# Antibody Fv design against a DUF4332 protein

The target was a DUF4332 domain-containing protein from Bacteroidota, possibly just one domain of it. The site on it combined several helical segments with the adjoining loops.

Target sequence: MTGKTTIQEVLLFPQMKPENVQKKDSAERYTEIGVPTEWVEPLQKLGYDMVDKLKGLNPNKLHQDLCGYNKKNKLGLANPTKEMVEQWCLDPWD

Starting Fv: VH: EVQLVESGGGLVKPGGSLKLSCTASGFTVEEIALSWVRQTPEKRLEWVAFINIFGGRTYYPDTVKGRFTISRDNAENTLYLQMSSLKSEDTAIYYCARLRSVEEGYWGLGTTLTVSS VL: DIQMTQSPSSLSASLGGRVTITCKASQDIRDNLAWYQHKPGKGPRLLIHYTDELQPGIPSRFSGSGSGRDYSFSISNLEPEDVATYYCLQYYSGFSFGAGTKLELK

The predicted pose of the binder on its target:
């Protein structure tokens, strides 16, 4: 029983049933801009299911949210640096 | 101690080509995203190229797109700017730089390109 | 390309005083705005990113504010070391600098 996967997961992900099509970018779209593979799913779970949603985010706030997600969900990942997260917020330029 | 040293500037005729180099010390170029920025004779700062942490994505303003290519060589800890089809308006001091960083930005002292007939 | 209109182009102010510099973007840049200090013979120094977040080690007499297209930068309690040229930089789409503001002391 890892990651507190019971009632809290249901509360964290309420019935998010967008439209008739669930759309998210492939992992390759994220790794192309320097997101480590293991961080793709956490980003998508935090609501950044399209790489374009990273554009223009406050990188300090996003970094804090990722580090908090890692700890709260006991993922055991190496936290990204603030500089990496800053880059992710810049790279999805159109 | 972080240091960026640009080199390769010179005098080039219109239509010519030149490759600039920027050697880093005190950090590795693959750890951060880097840019080339130029200062025109009118003292304006213009961004001209950006390369991401992994080097897989590069970005350019319309003014140089198709003419300039940013790249890096991780083994040499060096950033490059390959310039072609040079125009007189490309005359500037060229800096390599980290433009936005949660740590202090990194800028070199620059290398001068003059494009003149 | 996003254009940044920075004003004024130059300022003269007294020690201990306060100055304000503005930048207007040609479109909404969603707070993706930085302020740089540039002194001759040195590389530009990042003071503020994301509109109002001071870099580590930057004194609190530097401040930023704004939203949308309109942004401001202020220095209070001016000191001699504040003599410099100041630039805004947008980084929402590409990078664009303002034309700069040269600050001098009276």
């Amino acid at each position: 029983m890892t990651g507190k996967t019971t009632i809290q997961e249901v509360l964290l992900f309420p019935q998010m049933k967008p439209e008739n099509v669930q759309k998210k970018d492939s992992a390759e779209r994220y790794t192309e801009i320097g997101v480590p593979t293991e961080w793709v799913e956490p980003l998508q779970k935090l609501g950044y299911d399209m790489v374009d949603k990273l554009k223009g985010l406050n990188p300090n706030k996003l970094h804090q949210d990722l580090c908090g997600y890692n700890k709260k969900n006991k993922l055991g990942l190496a936290n990204p640096t603030k500089e990496m997260v800053e880059q992710w917020c810049l790279d999805p330029w159109d | 101690e972080v240091q960026l040293v640009e080199s390769g500037g010179g005098l080039v005729k219109p239509g010519g080509s030149l490759k600039l180099s920027c050697t880093a010390s005190g950090f590795t170029v693959e750890e951060i995203a880097l840019s080339w920025v130029r200062q025109t004779p009118e003292k304006r700062l213009e961004w001209v190229a950006f390369i991401n942490i992994f080097g897989g994505r590069t970005y350019y303003p319309d003014t140089v797109k198709g003419r300039f290519t940013i790249s890096r060589d991780n083994a040499e800890n060096t950033l490059y700017l390959q310039m072609s089809s040079l125009k007189s308006e490309d005359t500037a001091i060229y800096y390599c730089a980290r433009l936005r960083s949660v740590e202090e930005g990194y800028w070199g002292l620059g290398t001068t390109l003059t494009v003149s007939s | 390309d996003i254009q940044m209109t920075q004003s004024p182009s130059s300022l003269s102010a007294s020690l201990g005083g306060r100055v304000t510099i503005t930048c207007k973007a040609s479109q909404d840049i969603r707070d993706n705005l930085a302020w740089y200090q540039h002194k001759p013979g040195k590389g530009p120094r990042l003071l503020i990113h994301y509109t109002d977040e001071l870099q580590p080690g930057i004194p609190s007499r530097f401040s930023g504010s704004g939203s949308g297209r309109d942004y401001s930068f202020s220095i209070s309690n001016l000191e001699p070391e504040d003599v410099a040229t100041y630039y805004c930089l947008q980084y929402y789409s590409g990078f664009s600098f303002g034309a700069g503001t040269k600050l001098e002391l009276k």

Numbering runs sequentially along each chain. All structures and outcomes here came from computation, not from experiment. Each mutant was built on and compared with the template, meaning the best design up to that point.

## 1. Heavy-chain G55R

Predicted affinity rose with heavy-chain G55R in CDR-H2, and this mutant became the template. Neither glycine nor arginine held a steady target contact, so the benefit may have been indirect. Nearby, heavy-chain I53 and F54 gained packing against target E83 and I33, respectively, although heavy-chain R57 lost its salt bridge to target E32.

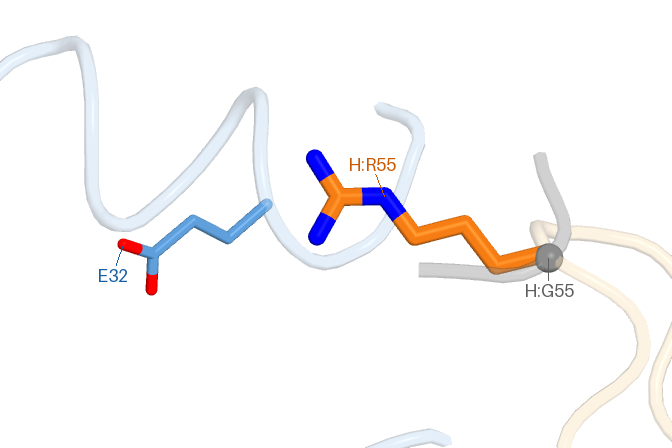
Heavy-chain G55R near target E32, with the old residue gray, the new one orange and the target blue. These views use one predicted model apiece and draw its polar contacts as dashes; some don't hold up in repeat predictions, and the text doesn't count them.

## 2. Heavy-chain N52Y and V102K

Heavy-chain N52Y in CDR-H2 and V102K in CDR-H3 together ranked far worse. The asparagine had rested against target Q87, and the valine against target P59, N60, K82 and E86. The mutant could not be placed reliably, so crowding by either larger side chain remained only a guess.

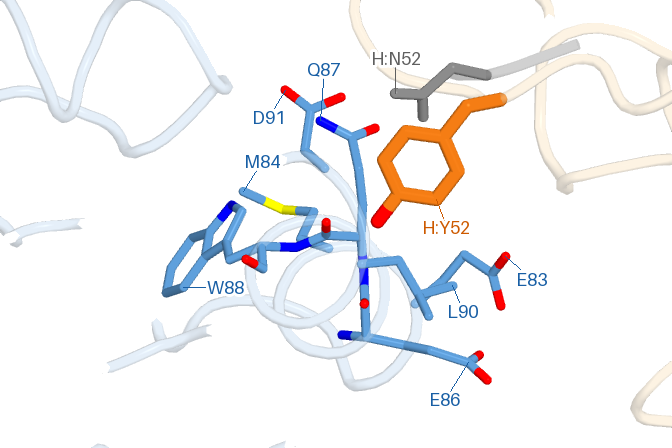
Heavy-chain N52Y laid onto the template's pose, near target E83, E86, Q87 and L90.

## 3. Heavy-chain E31S and A33N

The heavy-chain CDR-H1 swaps E31S and A33N were expected to help, and both were kept. The serine, like the glutamate, only grazed target E83, but the asparagine hydrogen-bonded to it where alanine had made no lasting contact. Either the new bonding or the removal of a negative charge near that acid could have been responsible.

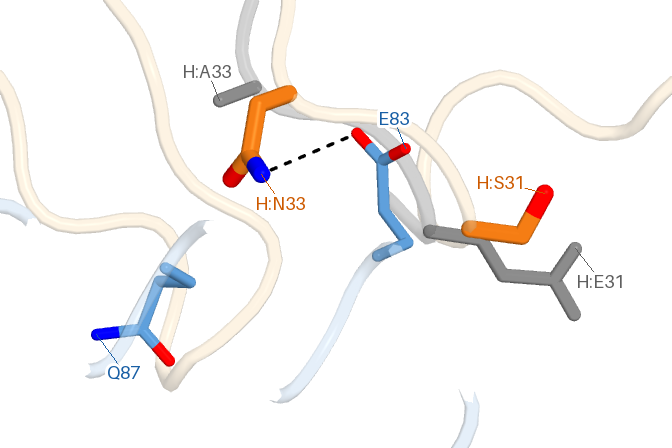
Heavy-chain E31S and A33N with target E83 and Q87.

## 4. Heavy-chain N52H

With heavy-chain N52H, predicted affinity fell. Histidine lay against target Q87 as asparagine had, but neighboring heavy-chain I53 lost contact with target M84. The ring may have been too bulky for the loop to sit as before.

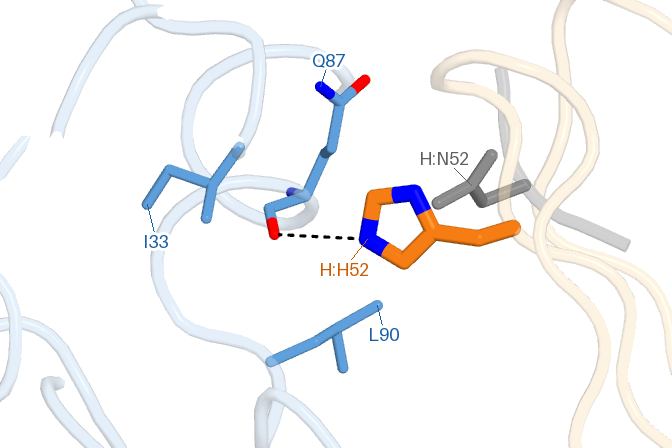
Heavy-chain N52H among target I33, Q87 and L90.

## 5. Heavy-chain R100I

Heavy-chain R100I in CDR-H3 left the ranking about level and was not adopted. Arginine had formed a salt bridge with target E86, which isoleucine hardly reached. Heavy-chain R98 took up a bridge to that glutamate instead, perhaps compensating.

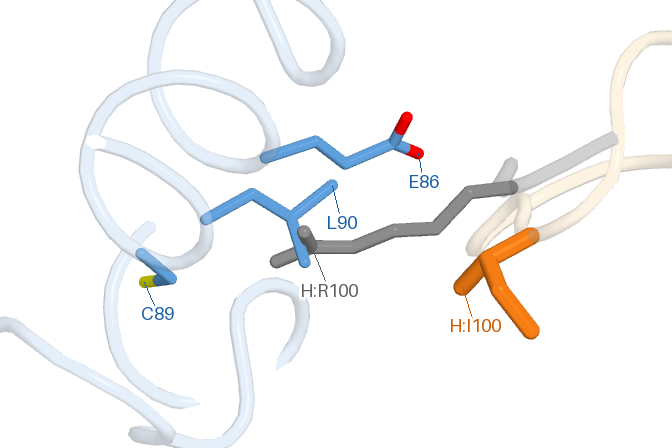
Heavy-chain R100I beside target E86, C89 and L90.

## 6. Heavy-chain N52T

The heavy-chain N52T mutant ranked better and took over as the template. Threonine kept the packing against target Q87, while the backbones of heavy-chain I53 and F54 gained hydrogen bonds to that glutamine. A compact side chain plausibly let CDR-H2 settle closer.

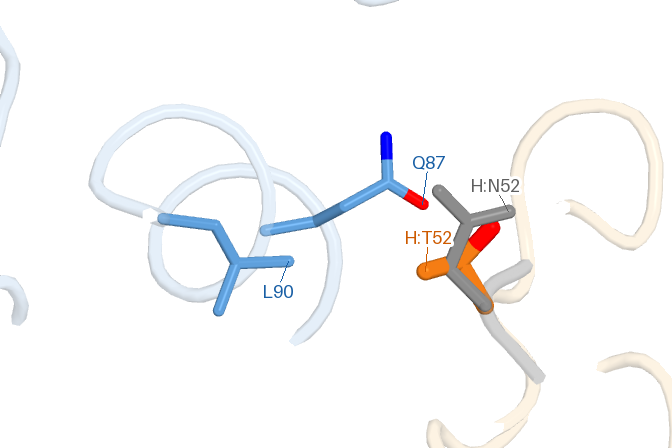
Heavy-chain N52T with target Q87 and L90.

## 7. Heavy-chain Y59A and light-chain G94P

Pairing heavy-chain Y59A in CDR-H2 with light-chain G94P in CDR-L3 was expected to hurt. Alanine still met target W93, but proline lost glycine's faint contact with it, and light-chain F95 no longer lay against it. The tryptophan seemed less well enclosed, though neither swap could be blamed alone.

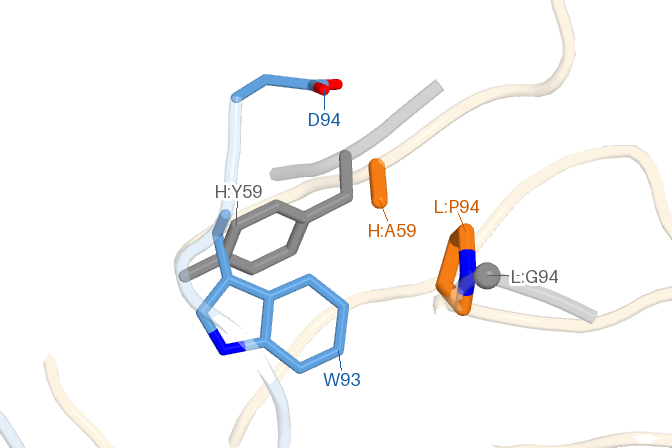
Heavy-chain Y59A and light-chain G94P around target W93 and D94.

## 8. Light-chain G94R

Light-chain G94R made little difference to predicted affinity, so the template stayed. Arginine packed against target W93, which glycine had merely brushed. However, heavy-chain N33 lost hydrogen bonds to target E83, possibly cancelling any gain.

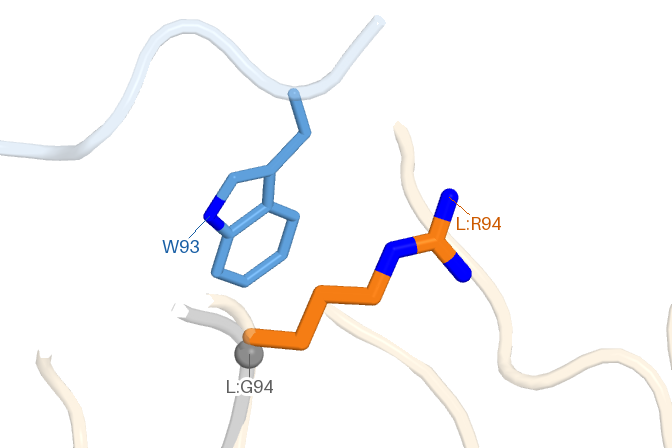
Light-chain G94R next to target W93.

## 9. Heavy-chain R55K and light-chain Y92W

A mutant carrying heavy-chain R55K and light-chain Y92W ranked about the same and was set aside. Lysine, like arginine, had no steady target partner, and the CDR-L3 tryptophan covered target K55 and G56 as tyrosine had. Preserving the charge and the aromatic face probably explained the tolerance.

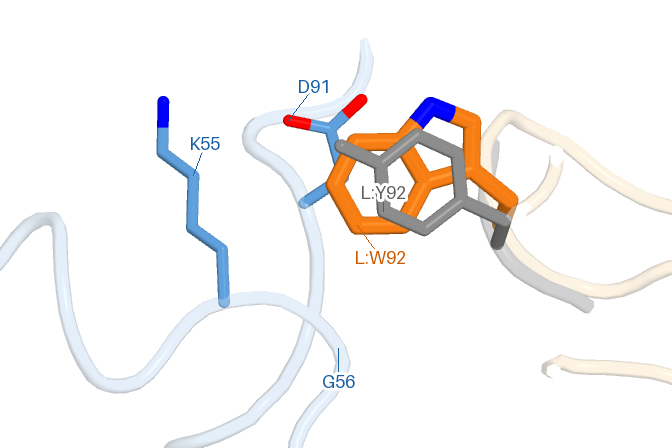
Light-chain Y92W with target K55, G56 and D91.

## 10. Heavy-chain F50V

After heavy-chain F50V in CDR-H2, predicted affinity fell sharply. Phenylalanine had spanned target L90 and W93, whereas valine reached only the tryptophan. Heavy-chain T52 also came away from target Q87, suggesting that the ring both filled a hydrophobic space and supported its neighbors.

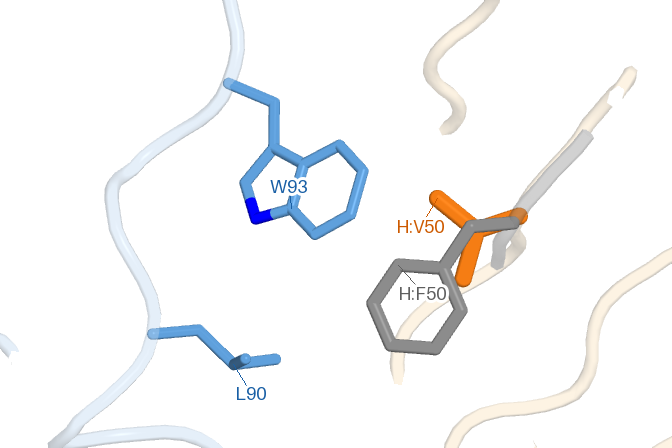
Heavy-chain F50V facing target L90 and W93.

## 11. Light-chain Y50I

Light-chain Y50I in CDR-L2 was expected to hurt badly. Tyrosine had hydrogen-bonded to the backbone of target G56 and lain along target L57 and N58. Isoleucine, lacking both ring and hydroxyl, kept only the last of these contacts, and light-chain E53 lost its hydrogen bond to target N60.

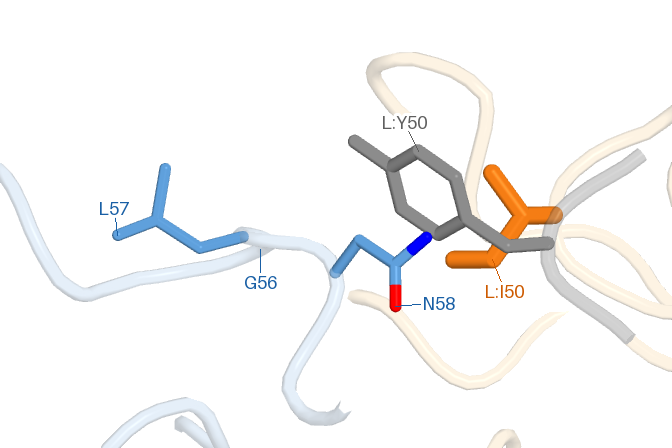
Light-chain Y50I alongside target G56, L57 and N58.

## 12. Heavy-chain T52V and F54L

Combining heavy-chain T52V and F54L gave a mutant that ranked much worse. Valine, shaped like threonine but without its hydroxyl, only skimmed target Q87 and L90. Leucine touched target I33 and Q87, but lost phenylalanine's packing against target E32 and G34 and its backbone hydrogen bond to target Q87. The swaps' effects could not be separated.

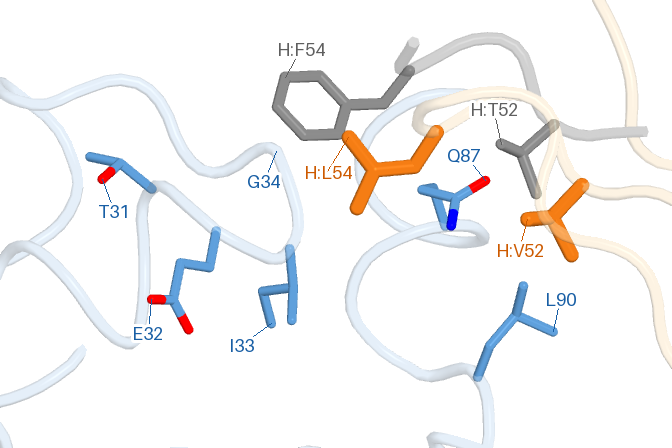
Heavy-chain T52V and F54L near target E32, I33, G34, Q87 and L90.

## 13. Light-chain N32L

Light-chain N32L in CDR-L1 brought a steep fall in predicted affinity. Leucine still touched target G56 but could not replace the amide's hydrogen bond to its backbone. Light-chain Y50 lost its own bond there too, so the asparagine probably helped organize this polar patch.

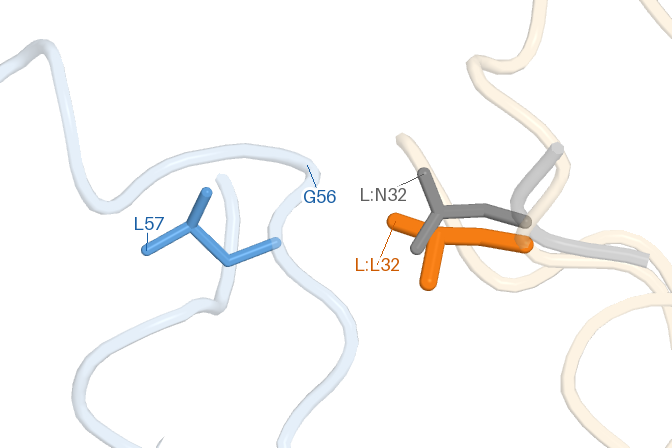
Light-chain N32L beside target G56 and L57.

## 14. Heavy-chain R100P

Heavy-chain R100P raised predicted affinity and was carried into the template. Proline retained packing against target E86 and L90 while giving up arginine's hydrogen bond to the backbone of target C89. Heavy-chain V102 gained contact with target E86, and heavy-chain N33 traded some bonding to target E83 for packing against target Q87. Proline may have stiffened CDR-H3 in a suitable shape, as isoleucine could not.

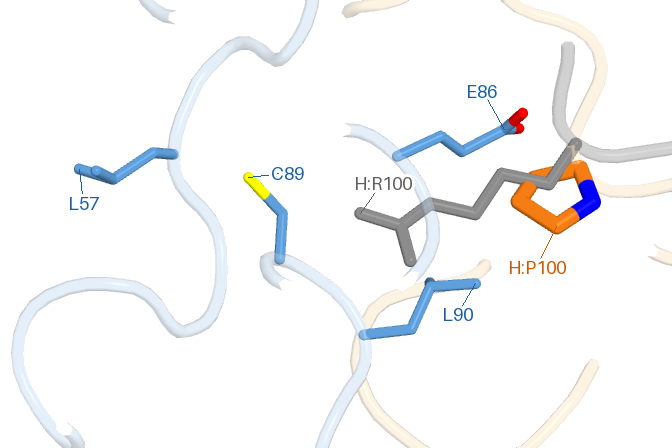
Heavy-chain R100P with target L57, E86, C89 and L90.

## 15. Heavy-chain Y59L

The heavy-chain Y59L swap ranked worse. Leucine remained against target W93, and heavy-chain R57 even gained a salt bridge to target D94, so the contacts did not explain the drop. A flat aromatic ring may simply have suited the tryptophan better.

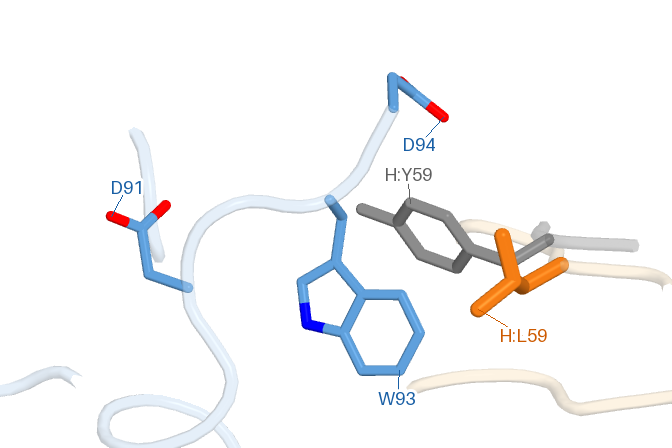
Heavy-chain Y59L near target D91, W93 and D94.

## 16. Heavy-chain F54A

Heavy-chain F54A was expected to hurt considerably. Phenylalanine had covered target E32, I33 and G34 and bonded through its backbone to target Q87, but alanine held no stable contact. Heavy-chain R57 also lost its hydrogen bond to the backbone of target E32, consistent with the ring anchoring this edge.

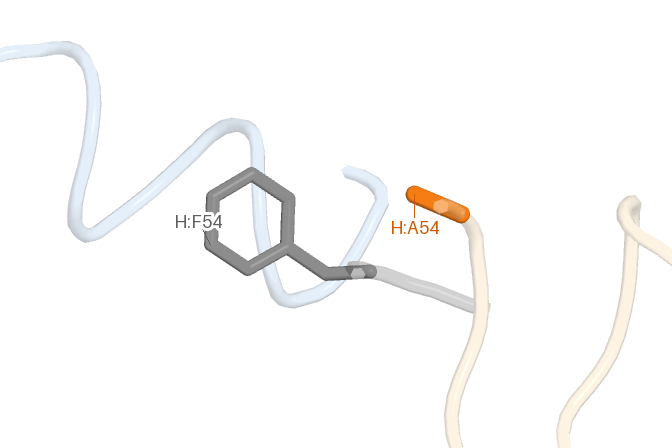
Heavy-chain F54A, with the template laid onto the mutant's pose.

## 17. Heavy-chain F54R

With heavy-chain F54R, the design ranked far worse. Arginine touched target E32 and hydrogen-bonded to the backbone of target T31, but lost phenylalanine's contacts with target I33, G34 and Q87, and the pose shifted. A flexible, charged side chain apparently could not stand in for the ring.

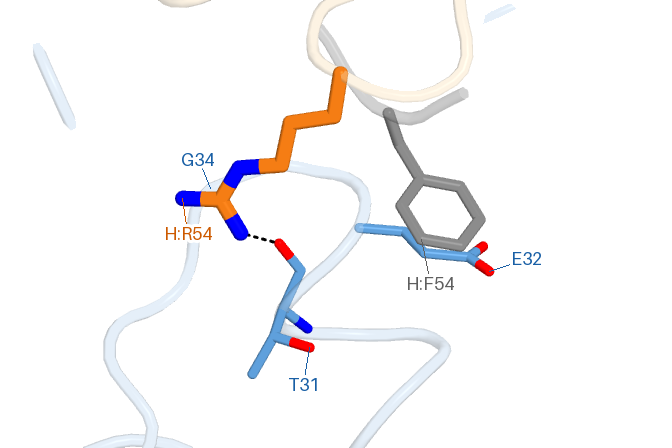
Heavy-chain F54R near target T31, E32 and G34, with the template laid onto the mutant's pose.

## The final design

Mutant 14 was the best overall. It carried heavy-chain E31S, A33N, N52T, G55R and R100P, ranked far better than the start and had a confidently predicted interface.

Final Fv: VH: EVQLVESGGGLVKPGGSLKLSCTASGFTVESINLSWVRQTPEKRLEWVAFITIFRGRTYYPDTVKGRFTISRDNAENTLYLQMSSLKSEDTAIYYCARLPSVEEGYWGLGTTLTVSS VL: DIQMTQSPSSLSASLGGRVTITCKASQDIRDNLAWYQHKPGKGPRLLIHYTDELQPGIPSRFSGSGSGRDYSFSISNLEPEDVATYYCLQYYSGFSFGAGTKLELK

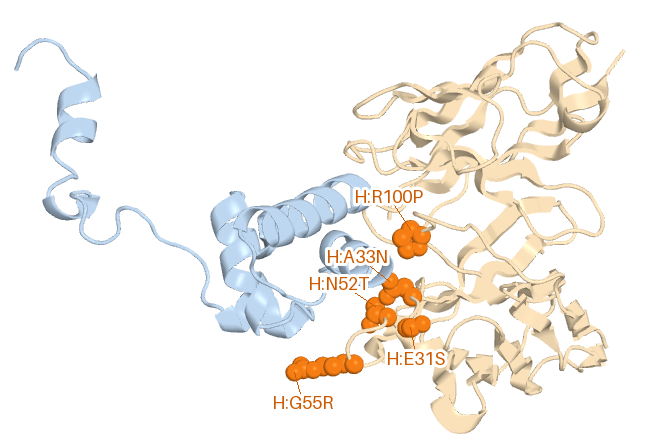
The whole final complex, with the target pale blue, the binder pale orange and side chains that differ from the start as orange spheres.

## What this target wanted from a binder

The predictions favored aromatic rings across the interface: heavy-chain F54 over target E32 to G34, heavy-chain F50 across target L90 and W93, heavy-chain Y59 against that same tryptophan, and light-chain Y50 along target G56 to N58. They also favored a polar side chain at light-chain position 32, able to bond to the backbone of target G56.

Facing the helix around target E83 to L90, compact residues ranked best: threonine at heavy-chain position 52, proline at heavy-chain position 100, and heavy-chain S31 and N33 as a pair. Arginine outranked glycine at heavy-chain position 55 without a steady contact.

The changes to avoid were replacing those rings with aliphatic or charged side chains, adding bulk at heavy-chain position 52, and removing hydrogen bonds to target G56. A new contact or salt bridge did not by itself ensure higher predicted affinity.